The starting design is a 120-residue nanobody (VHH) set against a thioredoxin family protein from Nocardioides humi.

Target sequence: MSRGVRSATDRDFADLVLGAATPVLVCFHRGAPAADELDVLARDLPWLTCVRIDMDRWPRTAASYRVTEAPTLVLFQRGAPVLTLAAGQQPTLVRRTVEALAPRP

Starting nanobody: QVKLQQSGGGLVQPGGSLRLSCAASESPSGFLNSGWYRQAPGNQRELVATIFRSGVTVYADSVKGRFTISRDNAKNTVYLQMNNLEPGDTAVYYCNLQARIYSSATADYWGQGTQVTVSS

Backbone model:
Amino acid sequence: MSRGVRSATDRDFADLVLGAATPVLVCFHRGAPAADELDVLARDLPWLTCVRIDMDRWPRTAASYRVTEAPTLVLFQRGAPVLTLAAGQQPTLVRRTVEALAPRP
Amino acid sequence: QVKLQQSGGGLVQPGGSLRLSCAASESPSGFLNSGWYRQAPGNQRELVATIFRSGVTVYADSVKGRFTISRDNAKNTVYLQMNNLEPGDTAVYYCNLQARIYSSATADYWGQGTQVTVSS
């Protein structure tokens, strides 16, 4: 289990994501989180902060970013979204895309 | 209001080439990236290639070395050159433009889709 994946709520999203010193990859999900795909990314890209948030429990954050489908991945840099991907893409493609925008320091 | 108009596509034999075009009615102020997705029957829509505002490109493994994405900023048009086409490339291809909007959300704009069929 990756230590790098945090679960966010409507109350702490700003601190975890908008306040982060690193790029943040957020997975908006419904119900049980998708299996280990985000955990694999957190392990493979240790400079990246990875966060998940349940859209059903915490709908205000999803609404603020106009995320309507689950699962959806959003990459944040310096508090702003820079990429949104529907889940279901091949993990290596997701990784390569994130690395292109958020390279190893 | 950004509108995307696709052109190109069609029926081609294995090993053949096609060039897809996607013209945007305007360049949105919050432009982030533009790219191509494809969807075969029974499959999820998958990302094929992306070009970012910076000019950096990313490709799916299945098309690397065969497909090339490019962008003409003066024409607000993104292109996909598809070479050495294989039957597995058969799909509806959709262009996408992603931009940040006034509320810090992202918005996706999609072209209408064009069929590419690779068949002997």

All structures and outcomes here are computed predictions, untested by experiment. Residues are numbered sequentially along each chain, not by an antibody scheme.

The nanobody's CDR3 lies against a target strand at Pro81 and Thr84 and reaches over to target Tyr65 and Arg66, while CDR1 meets the same strand at Val82. CDR2 rests on a target helix, from Arg96 to Leu101. In the framework, Arg45 and Leu47 make backbone hydrogen bonds to target Gln89, and Asp61 forms a salt bridge with target Arg96. Each mutant is made from, and compared with, the best design so far, called the parent.

## Arg100Leu

Arg100 in CDR3 hydrogen-bonds to the backbone of target Pro81. All told, the Arg100Leu mutant is predicted to bind more strongly, and it becomes the parent. Leu100 packs against Pro81, while binder Thr106 shifts its packing from that proline to target Thr84. A nonpolar side chain probably suits the proline ring better than a long, charged one.

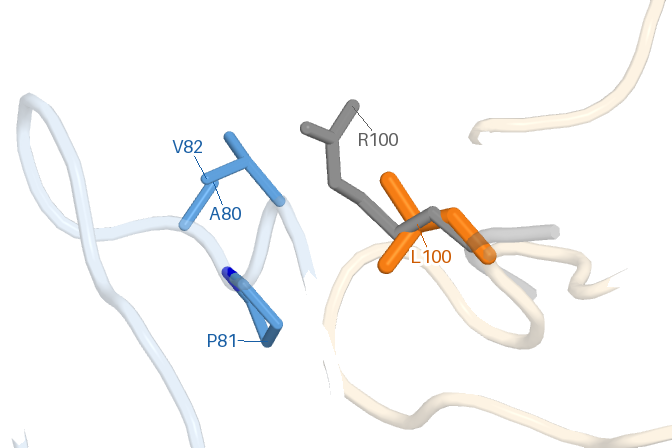
Arg100Leu, with the old side chain gray, the new one orange, and target Ala80, Pro81 and Val82 blue. Only one of the repeated predictions is pictured each time, with dashes for its possible hydrogen bonds; the description keeps to bonds found in a majority of the models.

## Leu32Phe/Ala105Gln

Leu32 in CDR1 rests on target Val82, and Ala105 in CDR3 on target Tyr65 and Arg66. In the prediction, the Leu32Phe/Ala105Gln form performs far worse than the parent. It cannot be placed reliably on the target. Both replacements are larger, so crowding is plausible at either site.

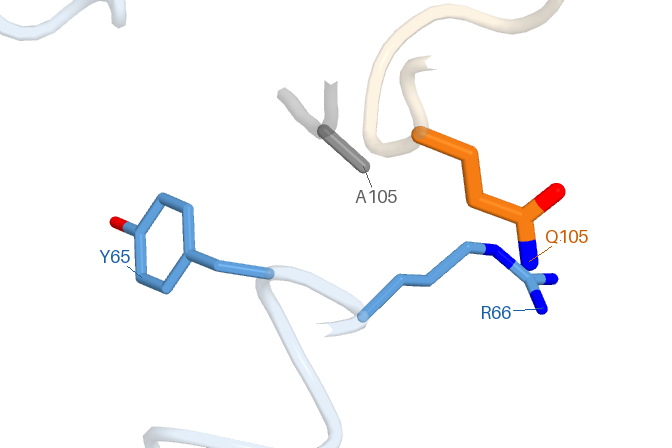
Ala105Gln laid onto the parent's pose, beside target Tyr65 and Arg66.

## Ser104Gly

Ser104 in CDR3 only grazes target Ser64, Tyr65 and Pro81. Computationally, the binder carrying Ser104Gly compares favorably with the parent, and the mutation is kept alongside Arg100Leu. Gly104 still brushes Tyr65 and Pro81, and binder Tyr102 stops packing against target Arg66. These contacts do not explain the gain; glycine may let the loop turn with less strain.

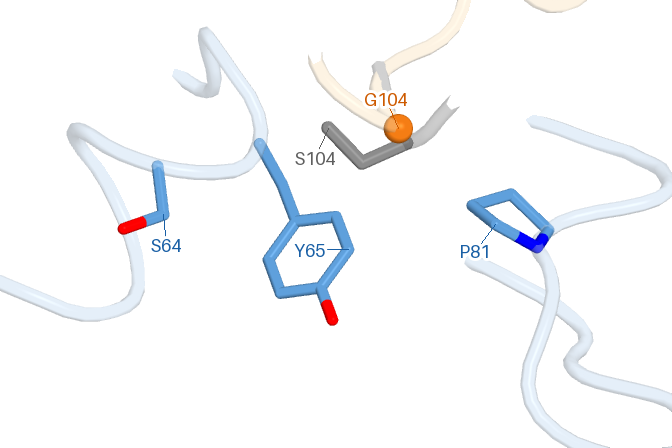
Ser104Gly beside target Ser64, Tyr65 and Pro81.

## Leu32Ile/Thr106Ile

Binder Leu32 contacts target Val82, while Thr106 in CDR3 lies against target Pro81 and Thr84 and hydrogen-bonds to the latter. For Leu32Ile/Thr106Ile versus the parent, the computed outcome is negative for binding. Ile32 retains Val82, and Ile106 covers target Pro81, Val82 and Leu83. Binder Phe52 gains target Leu83, but binder Gln98 loses its packing against Thr84. The cost could lie in the lost hydrogen bond or the altered branching at position 32.

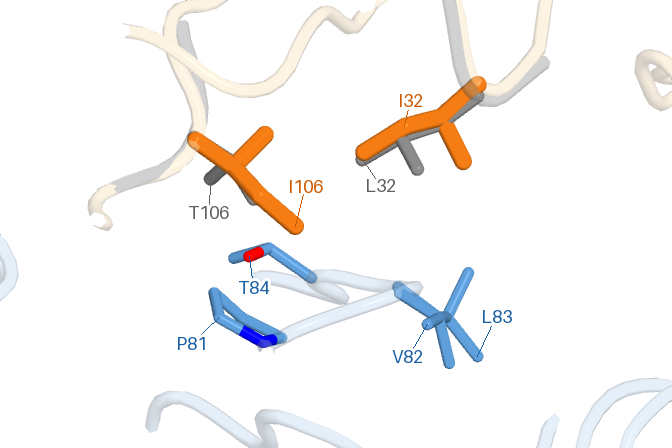
Leu32Ile/Thr106Ile along the target strand from Pro81 to Thr84.

## Asn33Glu

Asn33 in CDR1 makes only glancing contact with target Val82 and Leu83. Set against the parent, the Asn33Glu mutant proves far inferior in predicted binding. No dependable arrangement of the complex emerges. A longer, charged side chain may be hard to accommodate beside these nonpolar residues.

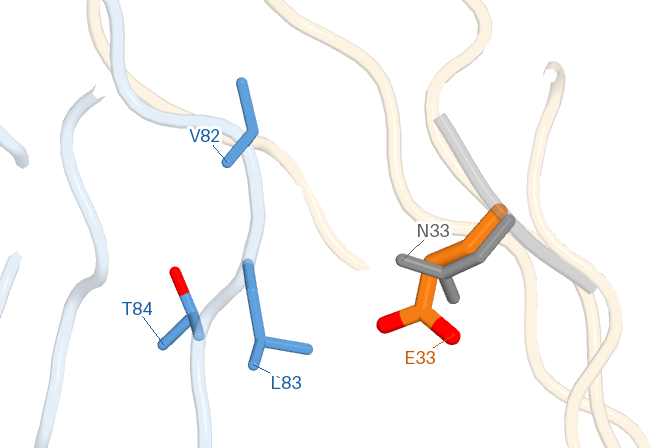
Asn33Glu beside target Val82, Leu83 and Thr84.

## Leu32Val/Val58Asn

Binder Leu32 sits against target Val82, and Val58 in CDR2 against target Thr97. The thing to know about Leu32Val/Val58Asn is that it greatly weakens the predicted interaction. The nanobody's placement becomes uncertain. Shortening one nonpolar side chain and making another polar could loosen its hold on both strand and helix, though the two effects cannot be separated.

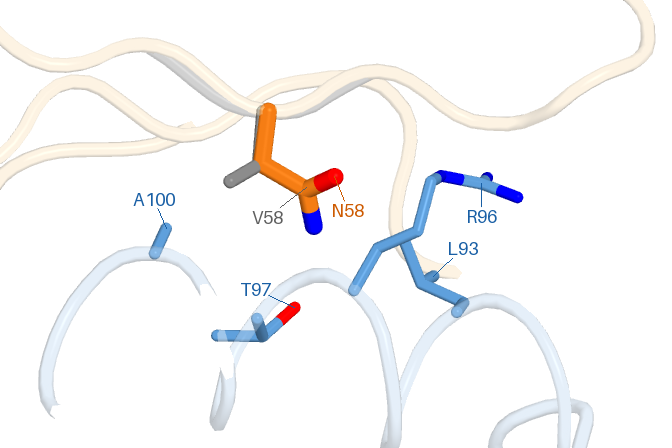
Val58Asn laid onto the parent's pose, with target Leu93, Arg96, Thr97 and Ala100.

## Thr106Arg

Binder Thr106 touches target Pro81 and Thr84, with a hydrogen bond to Thr84. Overall, the Thr106Arg mutant is expected to bind far more weakly than the parent. It has no well-defined position on the target. Arginine is probably too long for this site, and it would bring positive charge near target Arg66.

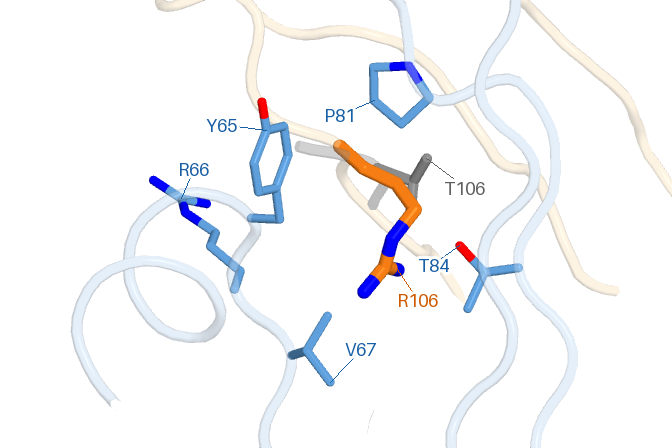
Thr106Arg among target Tyr65, Arg66, Val67, Pro81 and Thr84.

## Tyr59Pro

Tyr59 in CDR2 uses its backbone to hydrogen-bond to target Arg96. Against the target, the Tyr59Pro form is predicted to perform much worse than the parent. The modelled complex is too uncertain to read contacts from. Proline restricts the main chain and may distort the segment that makes this bond.

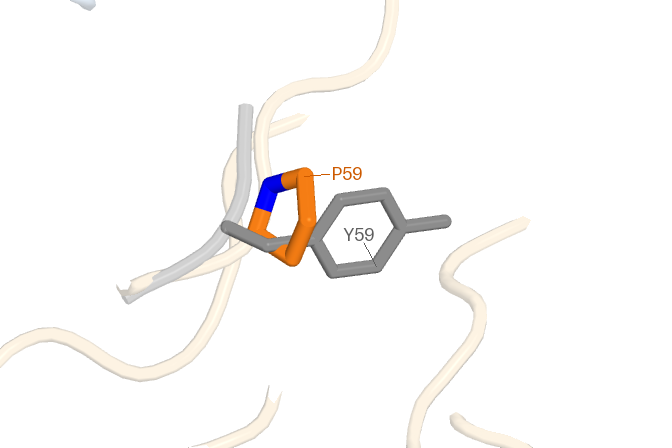
Tyr59Pro laid onto the parent's pose, with no target residue close enough to draw.

## Ser103His

Ser103 in CDR3 lightly touches target Ser64 and Arg66. Computationally, the binder carrying Ser103His compares very unfavorably with the parent. His103 keeps only a marginal contact with Ser64. So small a change in contacts does not account for the loss, although a bulky ring might disturb the loop.

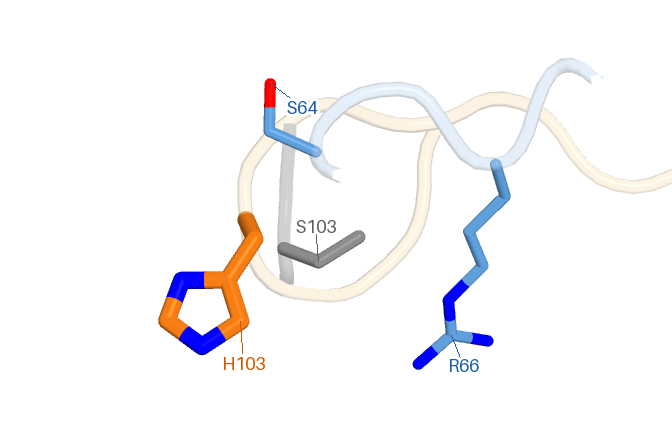
Ser103His beside target Ser64 and Arg66.

## Thr106Glu

Thr106Glu puts an acid in place of the binder threonine that meets target Pro81 and Thr84. Relative to the parent, the computed outcome is strongly negative for binding. No trustworthy binding geometry results. Since arginine also fares badly, the likely problem is a long, charged side chain of either sign against this strand.

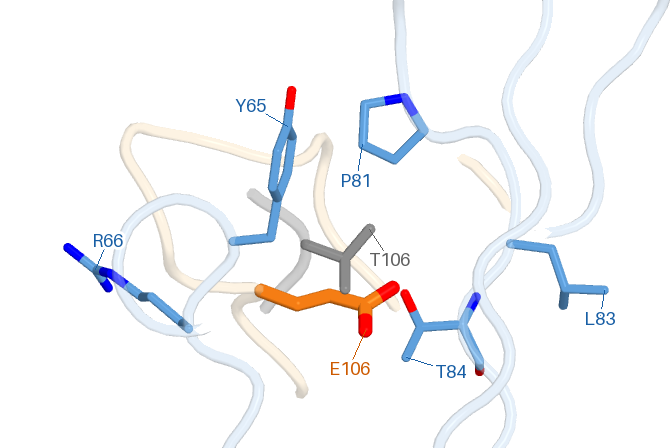
Thr106Glu laid onto the parent's pose, with target Tyr65, Arg66, Pro81, Leu83 and Thr84.

## Leu32Ile/Phe52Val

Binder Leu32 meets target Val82, and Phe52 in CDR2 lies on Thr97 and Leu101 of the target helix. When Leu32Ile/Phe52Val is set against the parent, its predicted binding is far inferior. How it would sit is unresolved. Valine may be too short to reach the helix, but Leu32Ile, now present in two weaker mutants, may contribute.

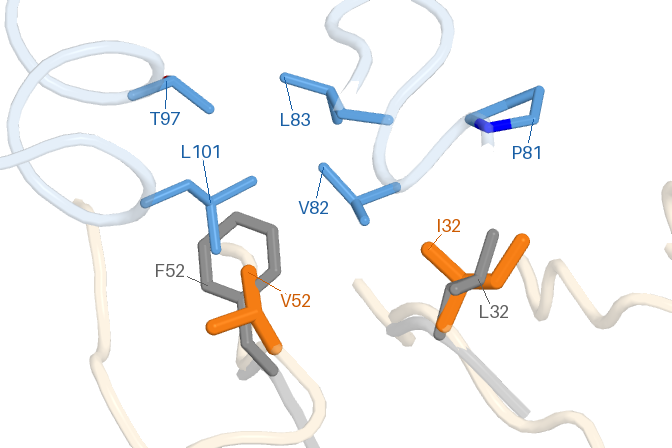
Leu32Ile/Phe52Val laid onto the parent's pose, with target Pro81, Val82, Leu83, Thr97 and Leu101.

## Leu100Arg/Ala105Ile

In CDR3, Leu100 contacts target Pro81, and Ala105 contacts target Tyr65 and Arg66. The main point about Leu100Arg/Ala105Ile is that it sharply weakens the modelled interaction. The nanobody shifts, placing Ile105 against target Leu83, Leu85, Gln89 and Leu93 and leaving Arg100 without a steady partner. Binder Leu32, Tyr59 and Ile101 lose their respective contacts with target Val82, Arg96 and Arg66. The shift suggests that isoleucine does not fit where alanine sits.

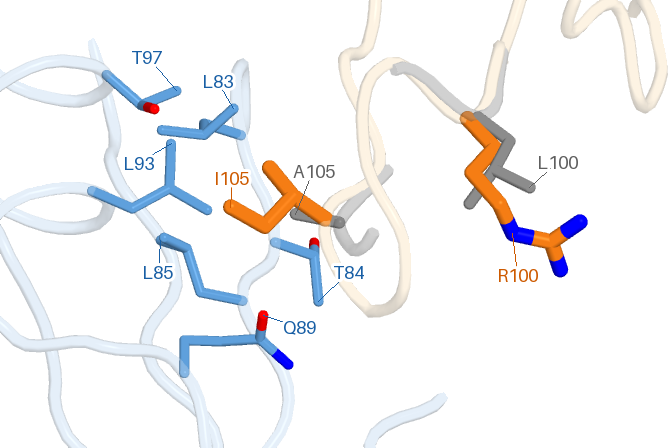
Leu100Arg/Ala105Ile, with the parent laid onto the new pose, near target Leu83, Leu85, Gln89 and Leu93.

## Ala105Ile

Ala105Ile alone enlarges the binder side chain facing target Tyr65 and Arg66, leaving binder Leu100 in place. All told, this mutant is predicted to bind far more weakly than the parent. It finds no convincing placement, so this mutation is damaging even without Leu100Arg. Together with the glutamine mutant, this suggests room for little more than a methyl group.

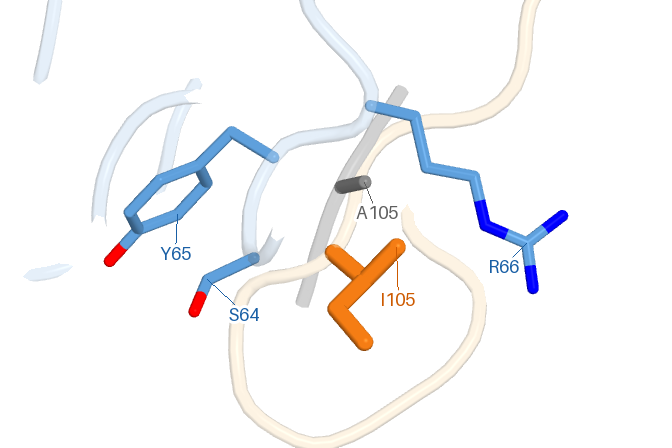
Ala105Ile beside target Ser64, Tyr65 and Arg66.

## Tyr59Arg

Binder Tyr59 holds target Arg96 through a backbone hydrogen bond. In the prediction, the Tyr59Arg form performs worse than the parent. That bond disappears and Arg59 merely skims target Leu93, although binder Phe52 gains packing against target Leu83. Repulsion between the new arginine and Arg96 may be what disrupts the bond.

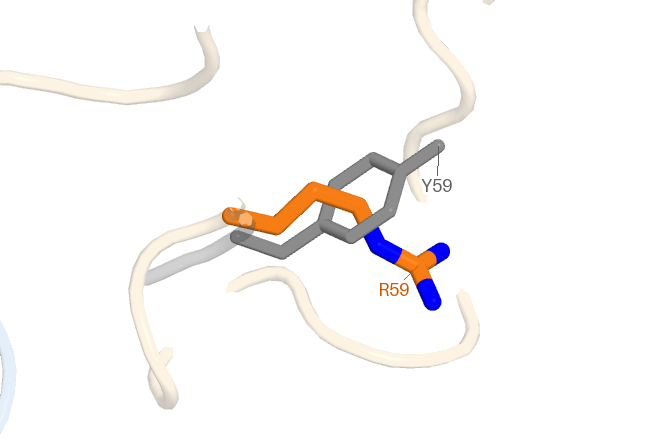
Tyr59Arg, with no target residue near enough to be shown.

## Phe52Ala/Tyr102Ser

Binder Phe52 rests on target Thr97 and Leu101, whereas Tyr102 in CDR3 has no consistent target contact in the parent. Computationally, the binder carrying Phe52Ala/Tyr102Ser binds much less favorably. Ala52 scarcely reaches Leu101 and Ser102 remains unengaged, though binder Asn33 gains a hydrogen bond to the backbone of target Val82. Lost packing on the helix is the likeliest cause, but Tyr102Ser could also affect the loop.

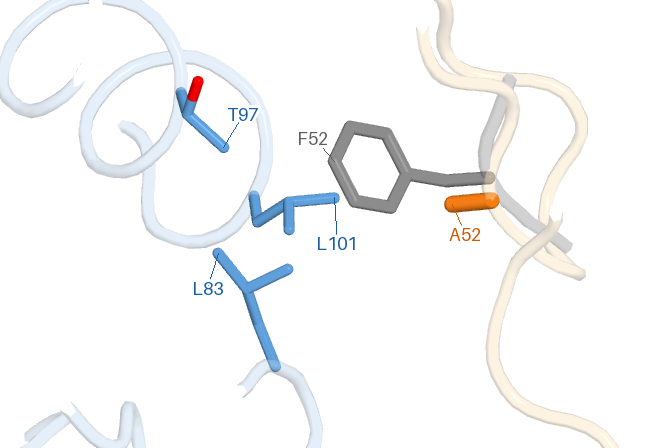
Phe52Ala beside target Leu83, Thr97 and Leu101.

## Phe52Leu/Thr106Ile

Binder Phe52 faces target Thr97 and Leu101, and binder Thr106 faces target Pro81 and Thr84. For Phe52Leu/Thr106Ile versus the parent, the computed outcome is positive for binding, and both mutations are carried forward.

Leu52 packs against target Ala100 and Leu101, and Ile106 spans target Pro81, Val82 and Leu83. Elsewhere, binder Asn33 hydrogen-bonds to the Val82 backbone, binder Val58 packs against target Arg96, and binder Asp61 adds a backbone hydrogen bond to target Gln90. Binder Gln98 loses its packing against Thr84.

The two aliphatic side chains appear to let the nanobody settle more closely on both nonpolar surfaces. Neither is tested alone, and Thr106Ile also occurs in a weaker mutant with Leu32Ile, so the credit belongs to the pair.

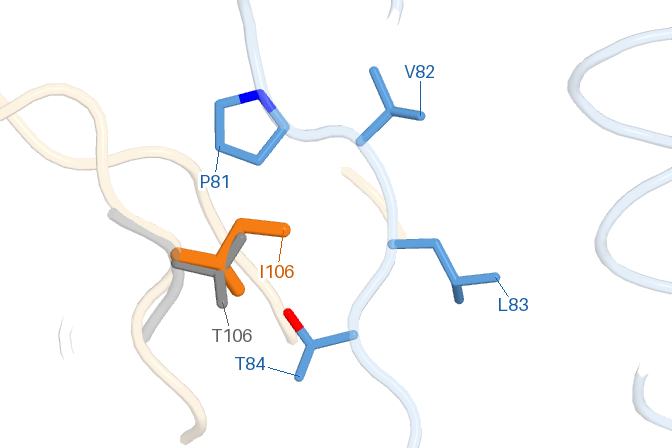
Thr106Ile beside target Pro81, Val82, Leu83 and Thr84.

## Tyr59Asp

In the new parent, Tyr59 still makes its backbone hydrogen bond to target Arg96. Set against this parent, the Tyr59Asp mutant is about equal in predicted binding and is not kept. Asp59 preserves the bond, and its negative charge apparently adds little.

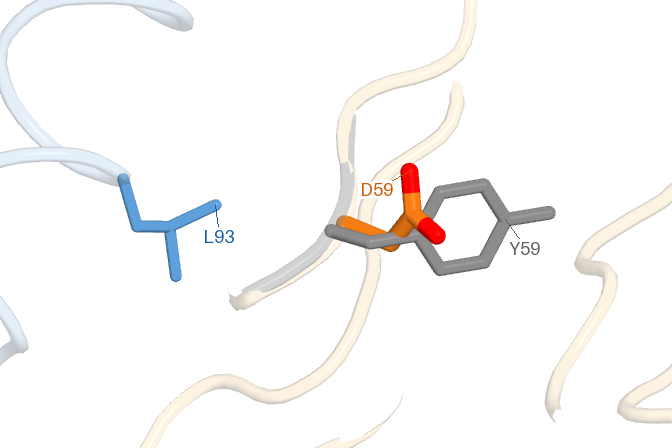
Tyr59Asp near target Leu93.

## Tyr59Gly

Tyr59Gly removes the side chain from the binder residue whose backbone bonds to target Arg96. The thing to know is that it leaves the predicted interaction essentially unchanged, so the parent stands. Gly59 keeps the bond, and a close approach of like charges between binder Lys64 and Arg96 disappears without evident benefit. Across all four replacements, what seems to matter is whether the backbone bond survives.

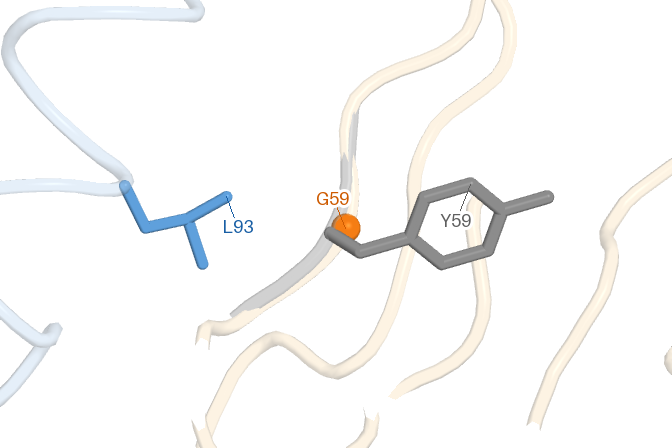
Tyr59Gly near target Leu93.

## The resulting design

The best design is Phe52Leu/Arg100Leu/Ser104Gly/Thr106Ile. It is predicted to bind far better than the starting nanobody, with a confidently modelled interface.

Final sequence: QVKLQQSGGGLVQPGGSLRLSCAASESPSGFLNSGWYRQAPGNQRELVATILRSGVTVYADSVKGRFTISRDNAKNTVYLQMNNLEPGDTAVYYCNLQALIYSGAIADYWGQGTQVTVSS

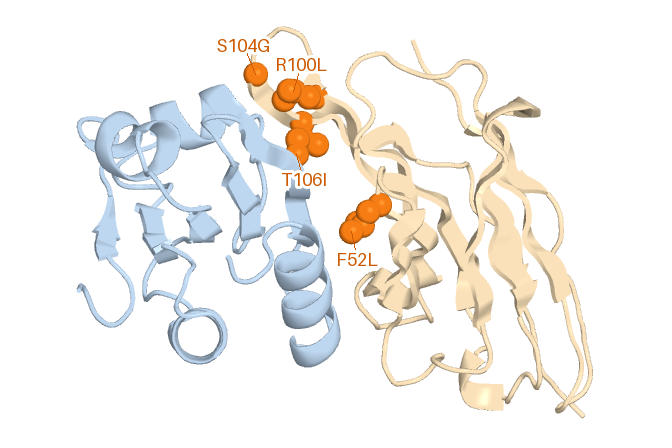
The final complex, with the target pale blue, the binder pale orange, and side chains that differ from the start as orange spheres.

The predictions favor a binder that covers two largely nonpolar target surfaces with medium-sized aliphatic side chains. Binder Leu32, Leu100 and Ile106 cover the strand from Pro81 to Leu83, while binder Leu47, Leu52 and Val58 cover the helix from Leu93 to Leu101. Leu52 and Ile106 are supported as a pair. Near target Tyr65 and Arg66, small CDR3 residues are favored: Ser103, Gly104 and Ala105.

Polar contacts surround this packing. The best model has the framework bonds to target Gln89, the salt bridge from binder Asp61 to target Arg96, and bonds from binder Asn33 and Gln98 to the strand's backbone. Binder position 59 accepts tyrosine, aspartate or glycine, all of which keep its backbone bond to Arg96.

In the binder, the predictions disfavor long, charged side chains at 100 and 106, glutamate at 33, added bulk at 103 and 105, and proline or arginine at 59. Replacing Leu32, shrinking position 52 to valine or alanine, and making position 58 polar also look unfavorable, though that evidence comes only from double mutants.